# Nanobody replacements against an HTH arsR-type domain

The target was an HTH arsR-type domain-containing protein from Actinomycetes.

Target sequence: MLRTPTDETRLRILAWLKEPPAAADGVTADAVAERFSLPRPVAVTHLRLLEATGMLRTSRSAGRVRYHRDDVRIAEVARMFEKGW

Starting nanobody, numbered sequentially along the chain: QVQLQESGGGLVQAGSSLRLACAATGSDIFILQVGWYRQAPGKQRGMVAIISFLGGTRYADSVKGRFTISRDNAKNTVYLQMNSLKPEDTATYYCHAYVVELDGDSYRYASYWGQGTQVTVSS

Structure prediction before any mutation:
Amino acid sequence: MLRTPTDETRLRILAWLKEPPAAADGVTADAVAERFSLPRPVAVTHLRLLEATGMLRTSRSAGRVRYHRDDVRIAEVARMFEKGW
Amino acid sequence: QVQLQESGGGLVQAGSSLRLACAATGSDIFILQVGWYRQAPGKQRGMVAIISFLGGTRYADSVKGRFTISRDNAKNTVYLQMNSLKPEDTATYYCHAYVVELDGDSYRYASYWGQGTQVTVSS
């Protein structure tokens, strides 16, 4: 794993969330931190940035916040900056 | 809070190539689009090439087939490969980034410009 490349890590988080079980259940900040060997505050920053764009949405399960991939919104944001803006 | 540093400009002869780089630094940002723009004296700043965070690209007609924009997400760096340079490509080249950045418990969209790098193509 390369040292802390910010944009690559966020893209890798999005890719991971396409795979079961993360696709079905979403992920917590702790799961991201563990998966990508990140300090928890860094994992939270990545998730907050993805949520701010709308690419992730949140739910509460068992008292914890879980982040879910929003494929419709990801496609919208991509189109906004590639052609259809 | 976000800084864009262009590099790779210079004086070259027509037909030569140059590779521009735009390195972004900053924390708590997500770069959604990076673009190269250019401005020659007495002209308006115009789009040259843009690339989105998913890799889609768009080019000005005047540079299609000669220029290629690419992104290295591991380095947060965007490149403009400029081939078959013409005197008409002489300009100051600016990097532009459109980002989401965190602001306390909220967020905002913001645009940032680099300081520019000069490209001069002599005949």

All the structures and binding outcomes here were predicted by computer, not measured.

## R to Y at position 58

We begin with R to Y at position 58, in the nanobody's CDR2, and its predicted effect was negative. The arginine had only grazed the target's E82, and with tyrosine the complex could not be placed confidently. Losing a positive charge near a glutamate may have mattered. The starting design remained the template, the best design so far.

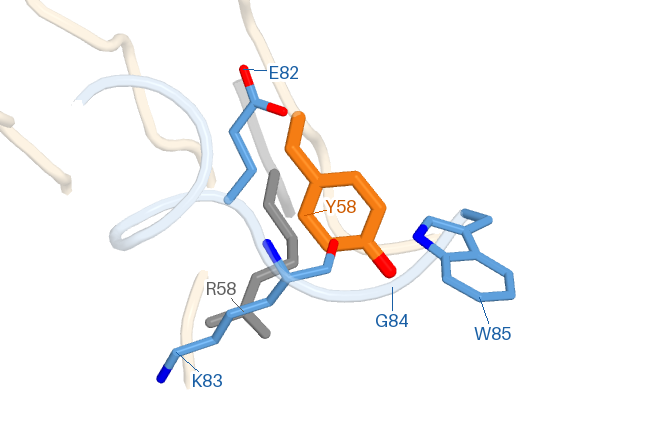
R to Y at position 58 near target E82, K83, G84 and W85, with the old side chain gray, the new one orange and target residues blue. Here and below, any dashes link polar atoms that lie close in one sampled model; a bond that most other predictions lack is treated as absent in the text.

## S to P at position 52 and L to M at position 54

This candidate combined two CDR2 replacements, S to P at position 52 and L to M at position 54, and the modelled interaction got weaker. The serine had rested against target F81 and E82 and hydrogen-bonded to E82. Proline, which has no hydroxyl, kept only F81. Methionine merely brushed target A78, where leucine had packed. Either loss could have contributed, and neither replacement was kept.

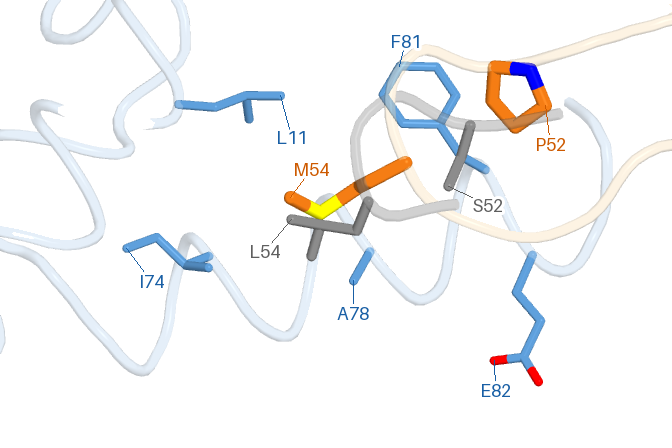
S to P at position 52 and L to M at position 54, with target L11, I74, A78, F81 and E82.

## F to W at position 53 and D to L at position 105

Next came F to W at position 53, in CDR2, with D to L at position 105, in CDR3. Together they were predicted to weaken binding greatly. The phenylalanine had lain against target M55, V77 and A78, while the aspartate had only skimmed target R48. No reliable pose emerged, so we could not separate added bulk from lost charge. The template stayed.

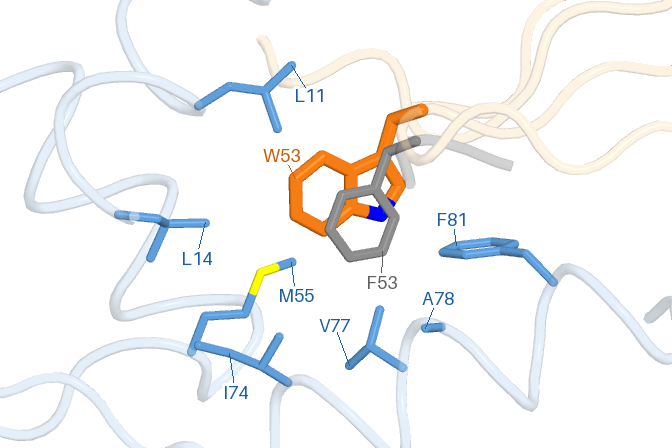
F to W at position 53, with target L11, L14, M55, I74, V77, A78 and F81.

## F to M at position 30

In CDR1, F to M at position 30 was expected to enhance affinity. The phenylalanine had contacted target D7, R10, L49, L50 and M55. Methionine gave up D7, kept the others and reached T53. A flexible, nonpolar chain probably fitted this largely hydrophobic patch more comfortably than a rigid ring.

Notice that the neighbors moved too. The nanobody's F53 shifted from target V77 and A78 toward D7 and L11, and its framework R71 lost a salt bridge with target D7. This candidate became the template.

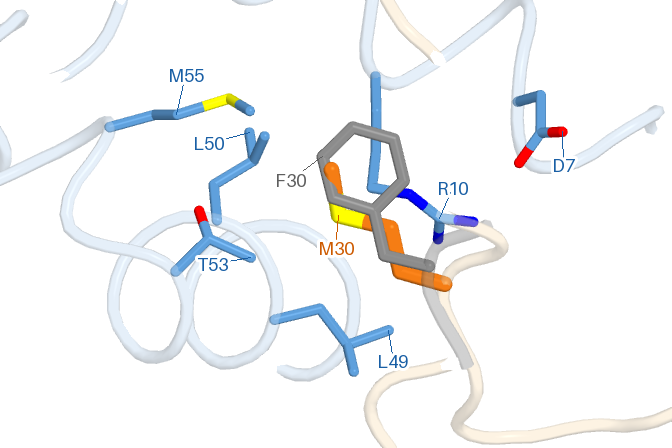
F to M at position 30, with target D7, R10, L49, L50, T53 and M55.

## S to P at position 106

For S to P at position 106, in CDR3, the predicted effect was strongly negative. The serine had hardly met target R48, yet the proline candidate had no dependable pose. Proline restricts the backbone, so it may have distorted the loop that presented nanobody G104 to R48. We kept the template.

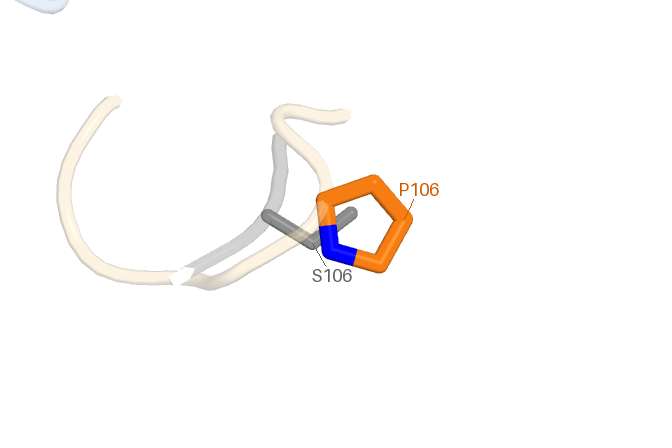
S to P at position 106, laid onto the earlier design's pose, with no target residue close enough to be drawn.

## F to W at position 53

Tried alone on the M30 template, F to W at position 53 was predicted to weaken binding. Phenylalanine had touched target D7, L11 and M55. Tryptophan kept these, added R10, L14 and L50, and hydrogen-bonded to D7. Meanwhile, nanobody I29 lost its backbone hydrogen bond to target R10. The larger ring may have displaced CDR1, at a cost its wider reach did not repay. Phenylalanine stayed.

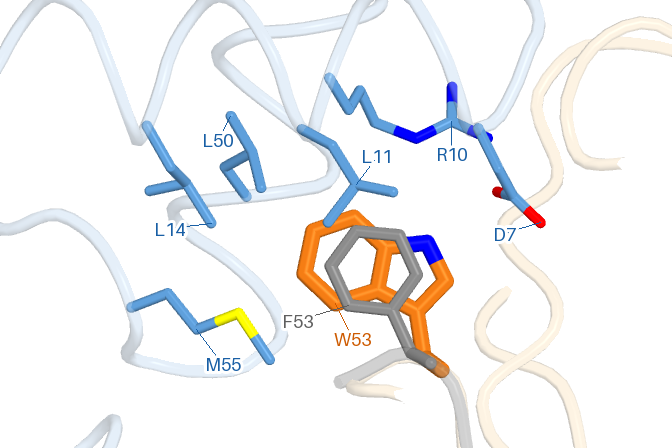
F to W at position 53, with target D7, R10, L11, L14, L50 and M55.

## L to T at position 54 and R to S at position 58

With L to T at position 54 and R to S at position 58, the modelled interaction became weaker. Threonine, shorter and more polar than leucine, only grazed target A78. Serine kept a faint touch on target E82 but no longer reached K83. Nanobody M30 also left target T53. Trimming these CDR2 side chains may have loosened the fit, and the template was unchanged.

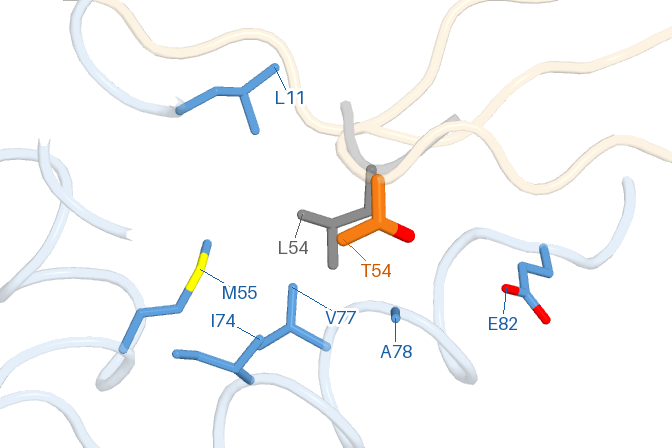
L to T at position 54, with target L11, M55, I74, V77, A78 and E82.

## M to Y at position 30 and G to Y at position 104

The pair M to Y at position 30 and G to Y at position 104 was expected to reduce affinity sharply. The methionine had nestled against target L49, L50 and M55, and the glycine's backbone had hydrogen-bonded to target R48. The candidate could not be positioned with confidence. A bulky ring with a polar tip might have crowded the first site or strained the loop at the second. Both were discarded.

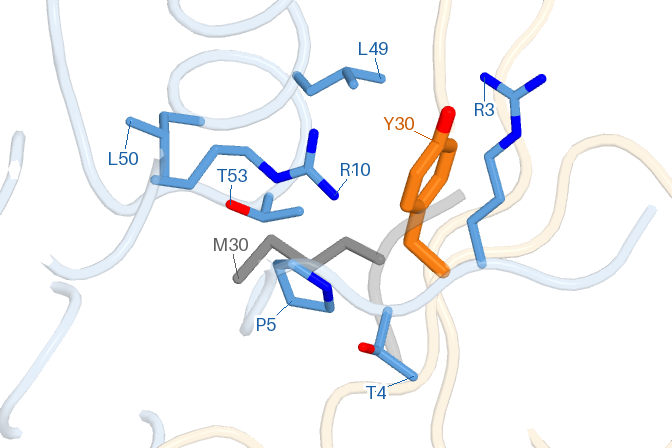
M to Y at position 30, with target R3, T4, P5, R10, L49, L50 and T53.

## F to G at position 53 and Y to D at position 98

We then had F to G at position 53 with Y to D at position 98, in CDR3, and the modelled interaction got much weaker. The phenylalanine had covered target D7, L11 and M55, and the tyrosine had leaned on target F81. No trustworthy pose remained. Removing one ring and exchanging the other for a charge probably stripped away hydrophobic packing. The template stood.

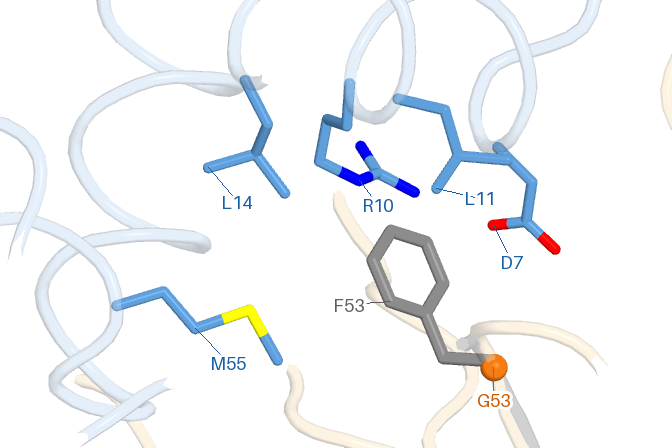
F to G at position 53, laid onto the earlier design's pose, with target D7, R10, L11, L14 and M55.

## Q to G at position 33 and L to I at position 102

Q to G at position 33, in CDR1, came with L to I at position 102, in CDR3, and the predicted effect was positive. The glutamine had packed against target F81 and W85, whereas glycine only brushed F81. Isoleucine kept target R48 and L49 but lost T45.

So both positions touched less, but look around them. Nanobody L32, I50 and S52 gained target V77, F81 and A78, respectively, although some contacts of nanobody M30 and F53 lapsed. Removing the glutamine may have let that helix settle closer, but neither replacement was tested alone. Both entered the template.

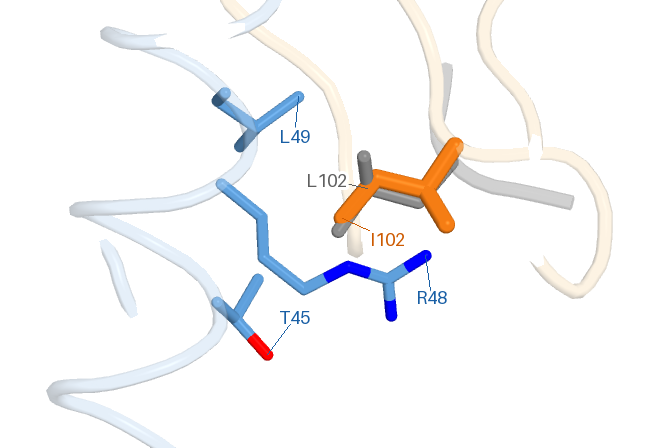
L to I at position 102, with target T45, R48 and L49.

## I to T at position 29

Back in CDR1, I to T at position 29 was expected to reduce affinity. The backbone hydrogen bond to target R10 survived. The visible loss lay elsewhere, as nanobody S52 let go of target A78 and E82, hydrogen bond included. A smaller, polar side chain may have changed how the nanobody sat, though the local contacts did not show how. Isoleucine remained for the next candidate.

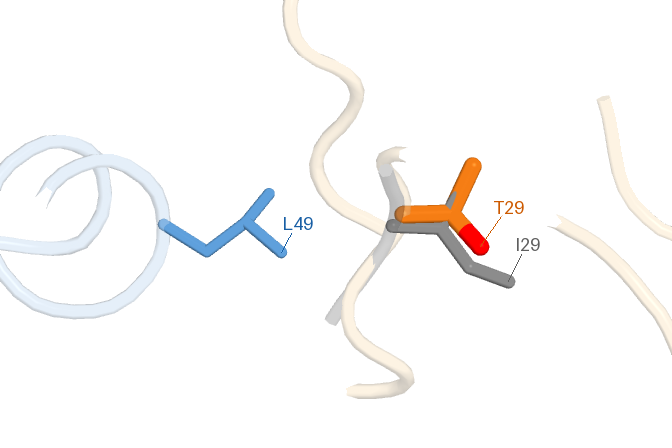
I to T at position 29, with target L49.

## V to I at position 100 and I to D at position 102

Two CDR3 replacements, V to I at position 100 and I to D at position 102, were predicted to weaken binding substantially. At position 100, isoleucine kept target T53 and added L49. At position 102, aspartate made no lasting contact where isoleucine had lain against target R48 and L49. Nanobody G104 also lost its hydrogen bond to R48.

You might expect an aspartate to pair with that arginine, but the site seemed to favor nonpolar packing. The replacements were not separated, and both were dropped.

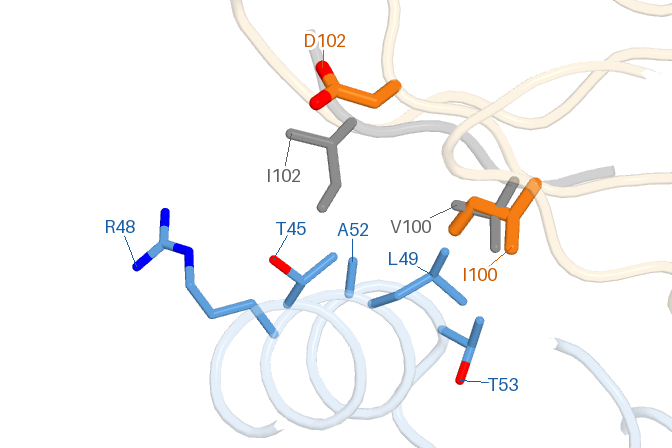
V to I at position 100 and I to D at position 102, with target T45, R48, L49, A52 and T53.

## I to F at position 29

The modelled interaction got stronger with I to F at position 29. The backbone bond to target R10 persisted, and the ring added packing against target T4. Taken with the threonine result, this suggested that a large nonpolar side chain suited this edge of the interface. The candidate became the template.

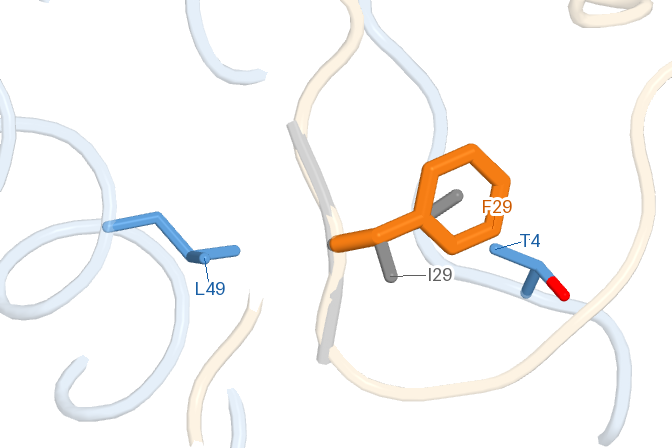
I to F at position 29, with target T4 and L49.

## S to N at position 52

S to N at position 52 had a negative predicted effect. Asparagine still packed against target A78 and F81, but it exchanged serine's hydrogen bond to E82 for one to the backbone of A78. Nanobody G56 also lost a backbone bond to target E82, and nanobody R58 left target K83. As with the proline candidate, losing the hold on E82 was a plausible cause. Serine was retained.

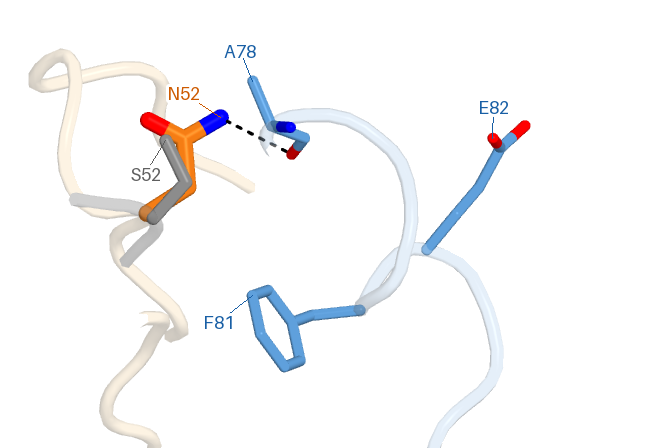
S to N at position 52, with target A78, F81 and E82.

## I to L at position 102 and Y to S at position 107

In CDR3, I to L at position 102 with Y to S at position 107 was predicted to strengthen binding. The restored leucine met target R48 and L49, just as isoleucine had. Serine scarcely reached target A52, where tyrosine had packed. These contacts did not explain the gain, and neither replacement could claim it alone. Both were carried into the template.

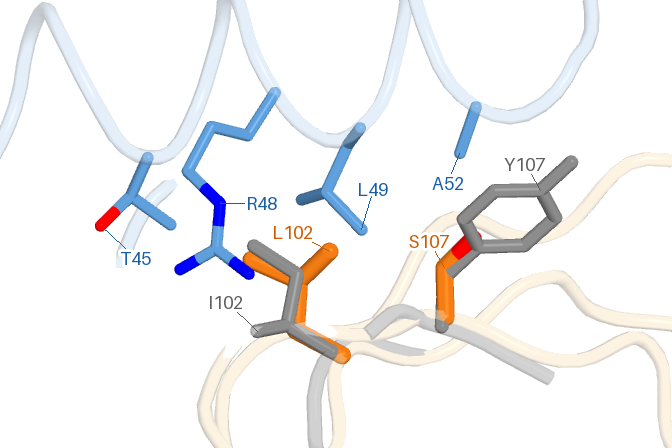
I to L at position 102 and Y to S at position 107, with target T45, R48, L49 and A52.

## F to I at position 29 and Y to L at position 98

F to I at position 29, paired with Y to L at position 98, was expected to reduce affinity considerably. Isoleucine only grazed target R10 and L49, and the backbone bond to R10 disappeared. Leucine still met target F81, though without an aromatic face. Nanobody D28, L32 and S52 lost target T45, V77 and A78, respectively, while nanobody M30 and F53 gained contacts.

Isoleucine had supported the R10 bond in earlier templates, so its loss probably reflected a wider shift in pose. The template was kept.

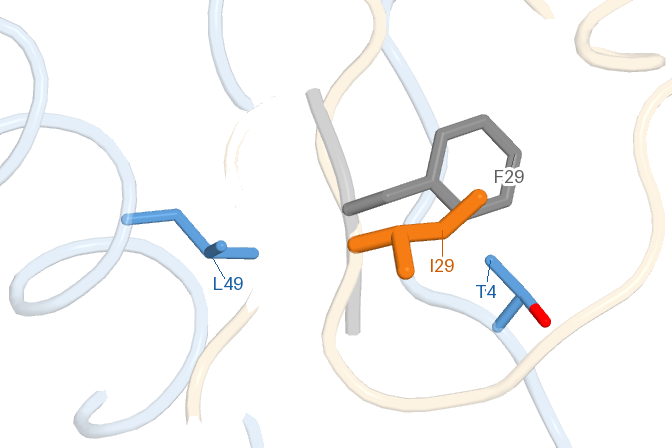
F to I at position 29, with target T4 and L49.

## The resulting design

The best design overall carried I to F at position 29, F to M at position 30, Q to G at position 33 and Y to S at position 107, with position 102 back at leucine. It was predicted to bind far more strongly than the starting nanobody, and its interface was modelled with confidence.

Final sequence: QVQLQESGGGLVQAGSSLRLACAATGSDFMILGVGWYRQAPGKQRGMVAIISFLGGTRYADSVKGRFTISRDNAKNTVYLQMNSLKPEDTATYYCHAYVVELDGDSSRYASYWGQGTQVTVSS

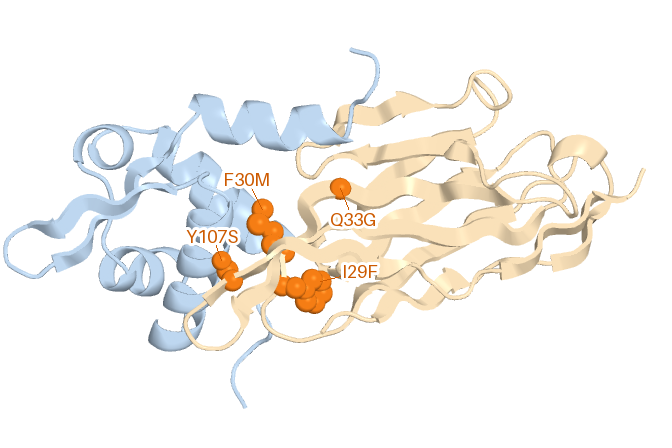
The whole final complex, with the target pale blue, the nanobody pale orange and the side chains that differ from the start as orange spheres.

## What this target wants from a binder

The predictions favored nonpolar coverage of the target's helices. Flexible methionine at nanobody position 30 suited target L49, L50 and M55. Phenylalanine at position 53 was preferred to tryptophan and finished against target M55, I74, V77 and A78, with nanobody L54 also on A78. Nanobody L32, I50 and Y98 gathered around target F81, V100 covered target T53, and leucine or isoleucine at position 102 lay along target R48 and L49.

Hydrogen bonds framed this packing. The favored design linked nanobody S52 to target E82, and the backbones of nanobody F29 and G104 to target R10 and R48. Phenylalanine did best at position 29, although its contact with target T4 did not persist. Arginine was preferred at position 58, and small residues at 33 and 107 appeared in favored pairs.

The predictions argued against threonine at 29, asparagine at 52, tryptophan at 53, tyrosine at 58 and proline at 106. With less certainty, because they came in pairs, they also disfavored aspartate at 98 or 102, tyrosine at 30 or 104, and removing the rings at 53 and 98. Above all, they favored preserving the fit of neighboring loops over simply adding contacts at one position.